Q: The target is an IS110 family transposase, possibly just one domain, and the binder is a nanobody, numbered sequentially along its chain.

Target: MKYYSGLDVSLKETFISIVDEKGKIVKEEVVASESDAIAKCLLDQDKRYEVIGIESGQLSISMCKELRSFGLPVVCVDARHMAAALDFFRN

Starting design: EVQLQASGGGLVQAGGSLRLSCAASRSISNFLIMGWYRQAPGKQRELVASIVDDGDTVYPDSVKGRFAISRDNAENTVYLQMNSLKPEDTAVYYCNTLTKSTRQFWGQGTQVTVSS

In silico complex, binder last:
């Protein structure tokens, strides 16, 4: 089963959604906007993520780099491109 | 309108290498994501490499460490270097792009056949 995640990073908190390849939400959670907290939440699911999308913003470039250092397949795109980017990856 | 031309496929023995090229009719600086997909007979199409405009790359585990995507903005071309090829890499390979205006375009496929 292939999984995808979207991250909505705000200054203090990040909303995490995890969906399967059929688009069913399997988890939603809010964590501190810290790379280790986000990585822990994602890695604790014991799932393989095809892509994790992070909406670009003030913190997203550094957050994307940090999350990639945990081995997570994170890509950073701005909000207007996020839906199209996820559709690209689900081809 | 963007046209993509994939080339470089062929027959190669297991353990060999191939380099695929995807030439674009427009400047690739306007592309948000460029990717390579493959489809073997009777199988679903799968992503094998992507590169985002910031330089980040994504690979599935099946090709990680063996395949490398790169781009050359001056040549308007995206490359897929495929090393340590296996018979299971046999497929038609397609390049595609998502432009910054959120349009997708696909190239024709190029056949890669890996013999044992």
């Amino acid at each position: 089963m292939k999984y995808y995640s979207g991250l909505d990073v705000s200054l203090k908190e990040t909303f995490i959604s995890i969906v399967d390849e059929k688009g069913k939400i399997v988890k939603e959670e809010v964590v501190a906007s810290e790379s280790d907290a986000i990585a822990k939440c994602l890695l604790d699911q014991d799932k393989r993520y095809e892509v994790i999308g992070i909406e670009s913003g003030q913190l997203s470039i550094s957050m994307c780099k940090e999350l990639r250092s945990f081995g997570l397949p994170v890509v950073c795109v701005d909000a207007r491109h996020m839906a199209a980017a996820l559709d690209f990856f689900r081809n | 309108e963007v046209q993509l031309q994939a080339s470089g496929g062929g027959l190669v023995q297991a353990g060999g290498s191939l380099r695929l090229s995807c030439a674009a009719s427009r400047s690739i600086s306007n592309f948000l994501i460029m990717g390579w997909y493959r489809q073997a007979p009777g199988k679903q199409r799968e992503l094998v490499a992507s590169i985002v405009d910031d330089g980040d790359t994504v690979y599935p585990d099946s090709v990680k460490g063996r395949f490398a995507i790169s781009r050359d903005n001056a040549e308007n071309t995206v490359y897929l270097q495929m090393n340590s090829l296996k018979p299971e890499d046999t497929a038609v390979y397609y390049c595609n792009t998502l432009t910054k205006s959120t349009r997708q375009f696909w190239g024709q496929g190029t056949q890669v056949t890996v013999s044992s």

How does the nanobody sit?

A: Every structure and outcome here is computed, not measured. The nanobody's CDR1, CDR3 and framework gather around a target helix bearing His81, Ala84, Ala85, Phe88 and Phe89. CDR2 reaches the target's Val75 and Arg68, and framework Asp61 forms a salt bridge with the target's Arg48.

Q: Take the binder swaps Ser50Gln and Leu98Ile. In CDR2, Ser50 grazes the target's Phe89, while in CDR3, Leu98 rests on its Ala84, Ala85 and Phe88. What happens?

A: The mutant ranks far lower than the start and has no reliable predicted placement. A longer glutamine or a differently branched isoleucine may crowd the helix.

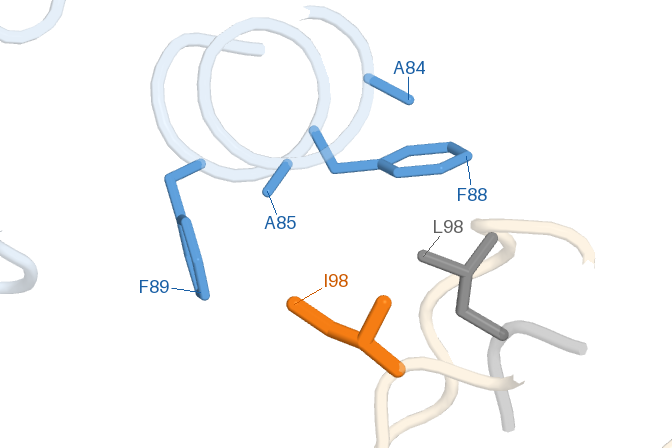
Leu98Ile near Ala84, Ala85, Phe88 and Phe89, with the old side chain gray, the new one orange and target residues blue. Here and below, any dashes link polar atoms that lie close in one sampled model; the text follows the consensus of the predictions, so the two can differ.

Q: What about Thr102Ile with Gln104Lys, both in CDR3? Thr102 touches the target's Ala84, and Gln104 meets Phe88 and hydrogen-bonds to Asn91.

A: This also ranks far lower, with the binding position uncertain. Losing the glutamine's hydrogen bond could matter, but neither swap is isolated.

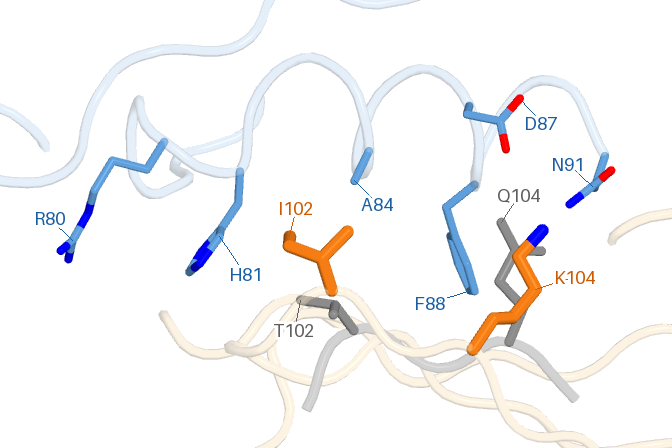
Thr102Ile and Gln104Lys near the target's Ala84, Phe88 and Asn91.

Q: In CDR2, Val52 touches the target's Val75, and Asp56 makes a salt bridge with Arg68. How do Val52Trp and Asp56Phe fare?

A: Together they rank higher, giving the best design so far. Trp52 spreads across the target's Val51, Val75, Val77, Ala85 and Phe89, and Phe56 lies against Arg68, Pro73 and Val75. The binder's Asp54 takes over the salt bridge, and its Thr102 reaches Arg80. The rings probably bury a hydrophobic patch that the smaller residues left open.

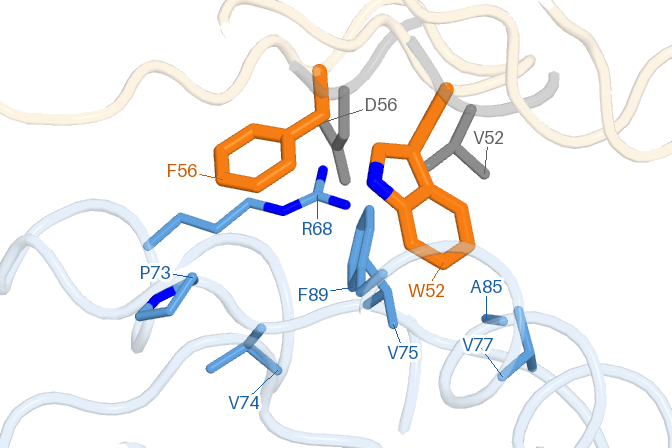
Val52Trp and Asp56Phe near the target's Arg68, Pro73, Val75, Val77 and Phe89.

Q: From there, consider Ile33Tyr and Trp52Ile. Ile33, in CDR1, touches the target's Ala85, Phe88 and Phe89, and Trp52 covers that patch.

A: The pair ranks far lower, and no dependable complex emerges. Isoleucine may underfill the patch, or tyrosine may be too bulky against the helix.

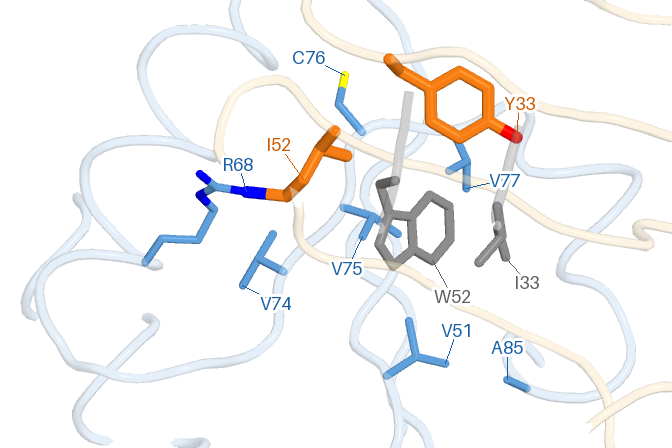
Trp52Ile and Ile33Tyr near the target's Val51, Val75, Val77 and Ala85.

Q: Val58, in CDR2, has no consistent contact with the target. What does Val58Ile do?

A: It ranks higher and joins the best design so far. Ile58 reaches the target's Val51, Pro73 and Phe89, so the extra carbon seems to close a hydrophobic gap. Elsewhere in the binder, Tyr37 gains a hydrogen bond to Asn91, and Ile33 leaves Phe89.

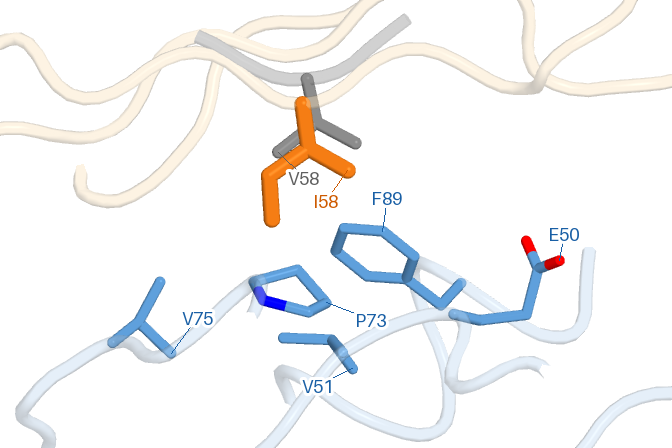
Val58Ile near the target's Val51, Pro73 and Phe89.

Q: And Asn96Asp, in CDR3, where the asparagine lies against the target's Phe88?

A: That one ranks lower. Asp96 still touches Phe88, but the target's Asn91 loses hydrogen bonds from Tyr37 and Gln104, and contact with Trp106. A negative charge is probably costly to bury beside the ring.

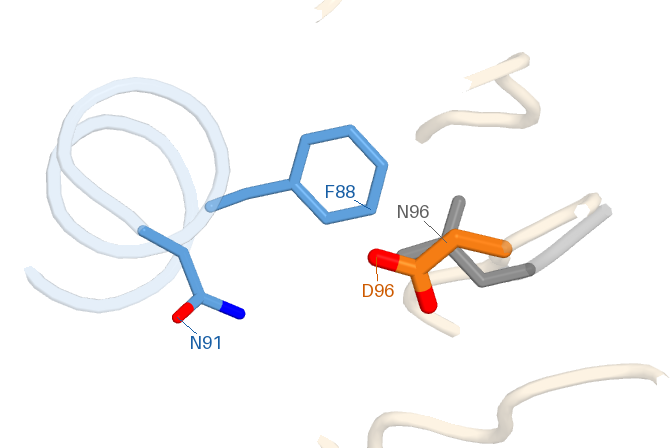
Asn96Asp near the target's Phe88 and Asn91.

Q: Suppose Phe56Trp comes with Lys100Tyr. Phe56 touches the target's Arg68, Pro73 and Val75, and Lys100, in CDR3, makes a backbone hydrogen bond to His81.

A: The result ranks far lower. Tyr100 keeps that bond, whereas Trp56 retains only Arg68, which casts suspicion on the tryptophan.

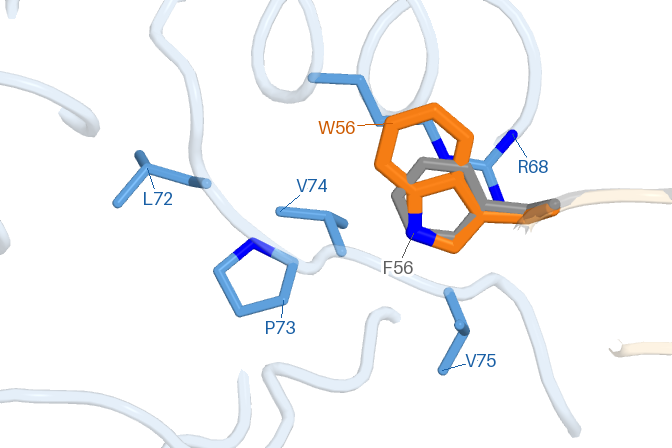
Phe56Trp near the target's Arg68, Pro73 and Val75.

Q: How about Leu32Lys and Asp54Tyr? Leu32, in CDR1, leans on the target's His81, and Asp54, in CDR2, pairs with Arg68.

A: They rank far lower, leaving the nanobody's position unresolved. Tyrosine cannot form the salt bridge and lysine puts charge into a nonpolar contact, so either could be responsible.

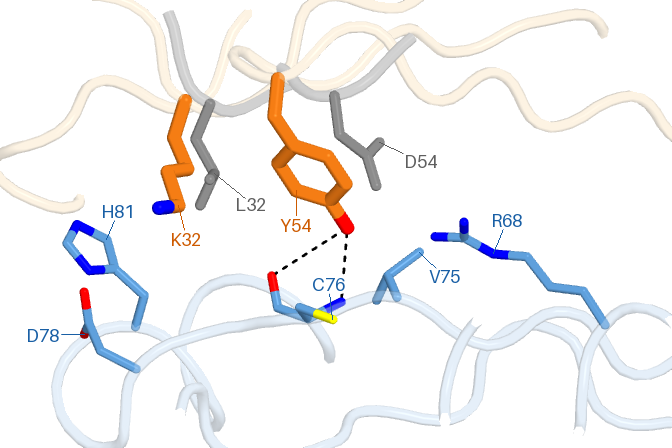
Asp54Tyr and Leu32Lys near the target's Arg68 and His81.

Q: What if Phe56Trp alone replaces the ring touching the target's Arg68, Pro73 and Val75?

A: By itself it ranks far lower. Trp56 again loses Pro73 and Val75, although the binder's Ser50 gains contact with Phe89. The larger ring system apparently cannot settle where phenylalanine does.

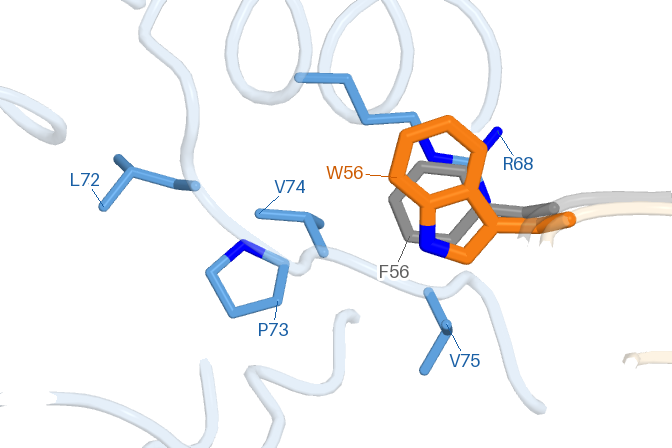
Phe56Trp near the target's Arg68, Pro73 and Val75.

Q: Now take Phe56Ile at that same spot, plus Thr102Ser, where threonine touches the target's Ala84.

A: Against the best design so far, it ranks far lower. Ile56 holds only Arg68, the binder's Ile58 loses Pro73, and Ser102 merely brushes Arg80, His81 and Ala84. Both smaller side chains probably leave gaps.

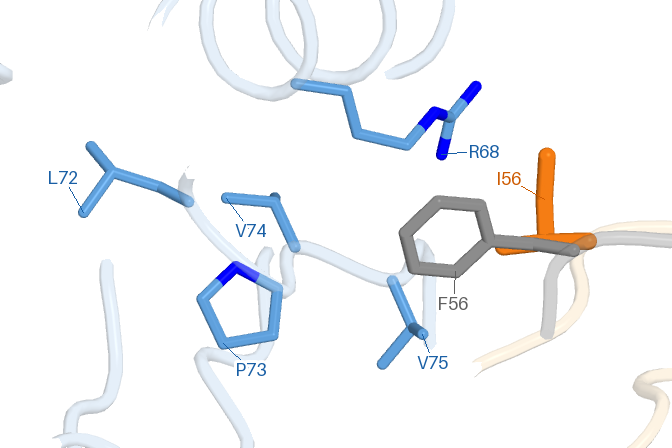
Phe56Ile near the target's Arg68, Pro73 and Val75.

Q: Ile58 meets the target's Val51, Pro73 and Phe89, and Thr102 meets Ala84. What comes of Ile58Leu with Thr102Tyr?

A: This mutant ranks far lower. Leu58 misses Val51, while Tyr102 lies against His81 and Ala84. The binder's Leu32 loses His81, Ile33 shifts from Ala85 to Phe89, and Tyr37 loses a hydrogen bond to Asn91. Either new shape might be nudging the nanobody out of position.

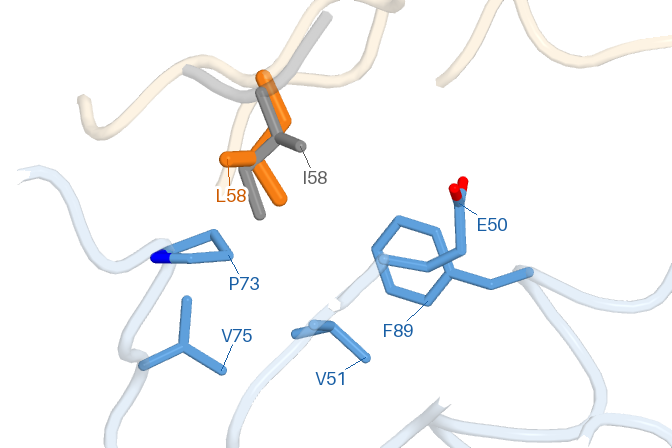
Ile58Leu near the target's Val51, Pro73 and Phe89.

Q: Phe56His puts a different ring where phenylalanine touches the target's Arg68, Pro73 and Val75. How does it compare?

A: It ranks far lower. His56 hydrogen-bonds to Arg68 but abandons Pro73 and Val75, and the binder's Tyr37 drops a bond to Asn91. The polar contact seems a poor substitute for hydrophobic cover.

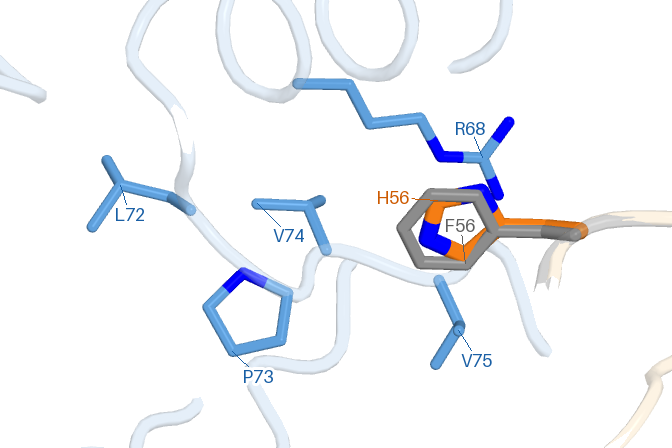
Phe56His near the target's Arg68, Pro73 and Val75.

Q: And Ile58Tyr, replacing the isoleucine among the target's Val51, Pro73 and Phe89?

A: The swap ranks far lower. Tyr58 keeps only Pro73. The binder's Ile33 and Ser50 pick up Phe89, but Asp61 loses its salt bridge and Tyr37 a bond to Asn91. The ring is probably too big for this gap.

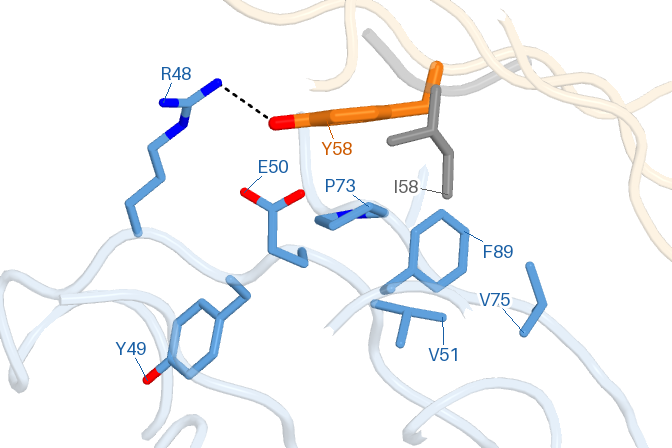
Ile58Tyr near the target's Arg48, Val51, Pro73 and Phe89.

Q: Lys100 bonds through its backbone to the target's His81, and Thr102 touches Ala84. What about Lys100Phe and Thr102Asn?

A: The combination ranks higher, and both swaps enter the best design so far. Phe100 rests against His81 in place of the backbone bond. Asn102 touches His81 and Ala84, and hydrogen-bonds to His81 and the backbone of Arg80. A ring and a compact amide plausibly complement this part of the helix, though their shares cannot be separated.

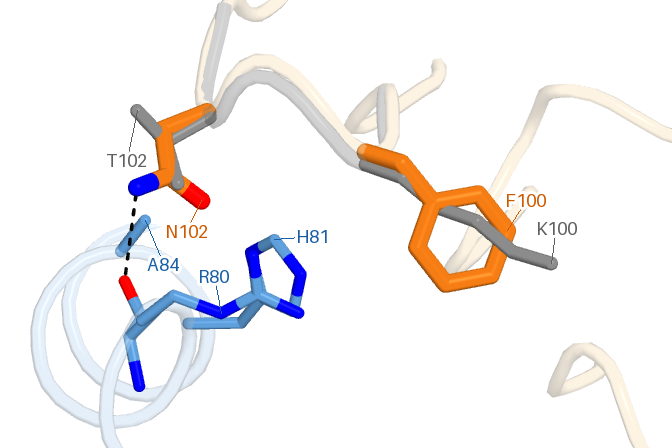
Thr102Asn and Lys100Phe near the target's Arg80, His81 and Ala84.

Q: Consider Asn102Tyr with Gln104Val. Asn102 has those new bonds, and Gln104 contacts the target's Phe88 and bonds to Asn91.

A: Here the design ranks far lower. Tyr102 touches Arg80, His81 and Ala84 and still bonds to His81, but Val104 keeps only Phe88. The binder's Tyr37 loses its hold on Phe88 and a bond to Asn91, while Ile33 and Ser50 gain Phe89. Disruption around Asn91 may be the cost.

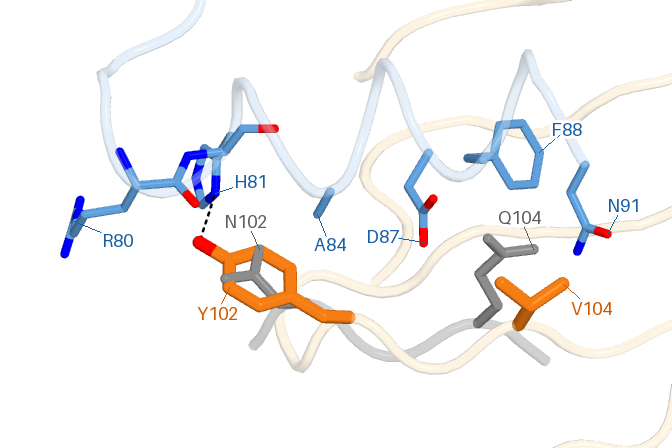
Asn102Tyr and Gln104Val near the target's Arg80, His81, Phe88 and Asn91.

Q: What of Phe56Tyr with Gln104Lys? Phe56 covers the target's Arg68, Pro73 and Val75, and Gln104 meets Phe88 and Asn91.

A: They rank lower. Tyr56 preserves the phenylalanine's contacts, whereas Lys104 only skims Asp87 and Phe88, and the target's Asn91 loses Trp106 and a bond from Tyr37. Lysine looks the likelier cause, though the added hydroxyl is not cleared.

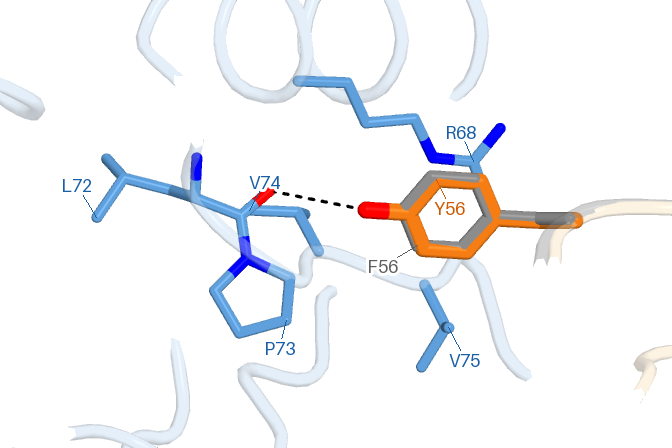
Phe56Tyr near the target's Arg68, Pro73 and Val75.

Q: How does Asn96Ile fare, given that the asparagine touches the target's Phe88?

A: It ranks higher and is kept. Ile96 also touches Phe88, while the binder's Tyr37 and Gln104 lose side-chain contact with that ring and Tyr37 gives up a bond to Asn91. The contacts alone do not explain the gain, but a nonpolar neighbor probably suits Phe88 better than asparagine or aspartate.

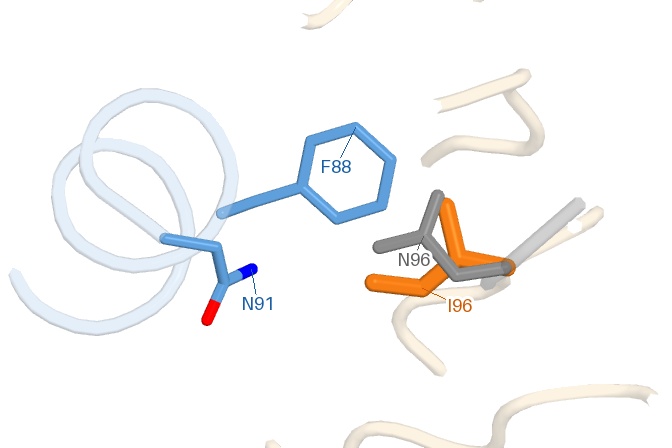
Asn96Ile near the target's Phe88 and Asn91.

Q: Which design is best overall?

A: That last mutant, carrying Val52Trp, Asp56Phe, Val58Ile, Asn96Ile, Lys100Phe and Thr102Asn. It ranks far higher than the start, and its interface is predicted with confidence.

Final design: EVQLQASGGGLVQAGGSLRLSCAASRSISNFLIMGWYRQAPGKQRELVASIWDDGFTIYPDSVKGRFAISRDNAENTVYLQMNSLKPEDTAVYYCITLTFSNRQFWGQGTQVTVSS

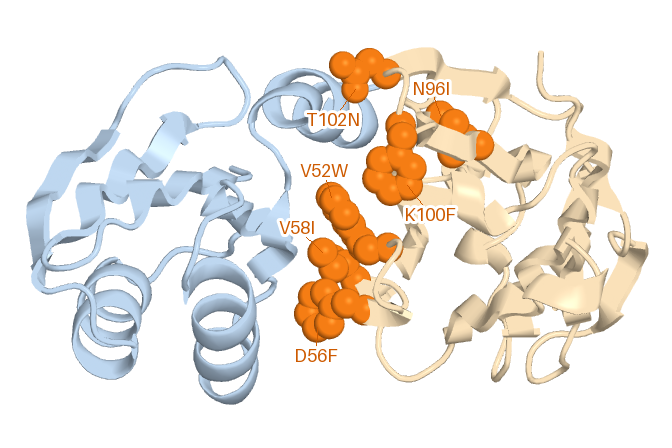
The final complex, with the target pale blue, the binder pale orange and changed side chains as orange spheres.

Q: So what does this target want from a binder?

A: The predictions favor closely fitted hydrophobic cover with polar contacts around it. In CDR2, that means Trp52 over the target's Val75, Val77 and Phe89, Phe56 against Arg68, Pro73 and Val75, and Ile58 beside Pro73 and Phe89. Along the helix, they favor nonpolar Ile96 at Phe88, flanked by the original Ile33 and Leu98, and the Phe100 and Asn102 pair at His81. The best design also keeps Asp54 and Asp61 opposite the target's Arg68 and Arg48, and Tyr37, Gln104 and Trp106 around Asn91.

They disfavor tryptophan or histidine at binder position 56, tyrosine at 58 and negative charge at 96. Every mutant replacing Gln104 also ranks lower, though always with a second swap. Shape appears to matter as much as hydrophobicity, so avoid adding bulk that does not fit.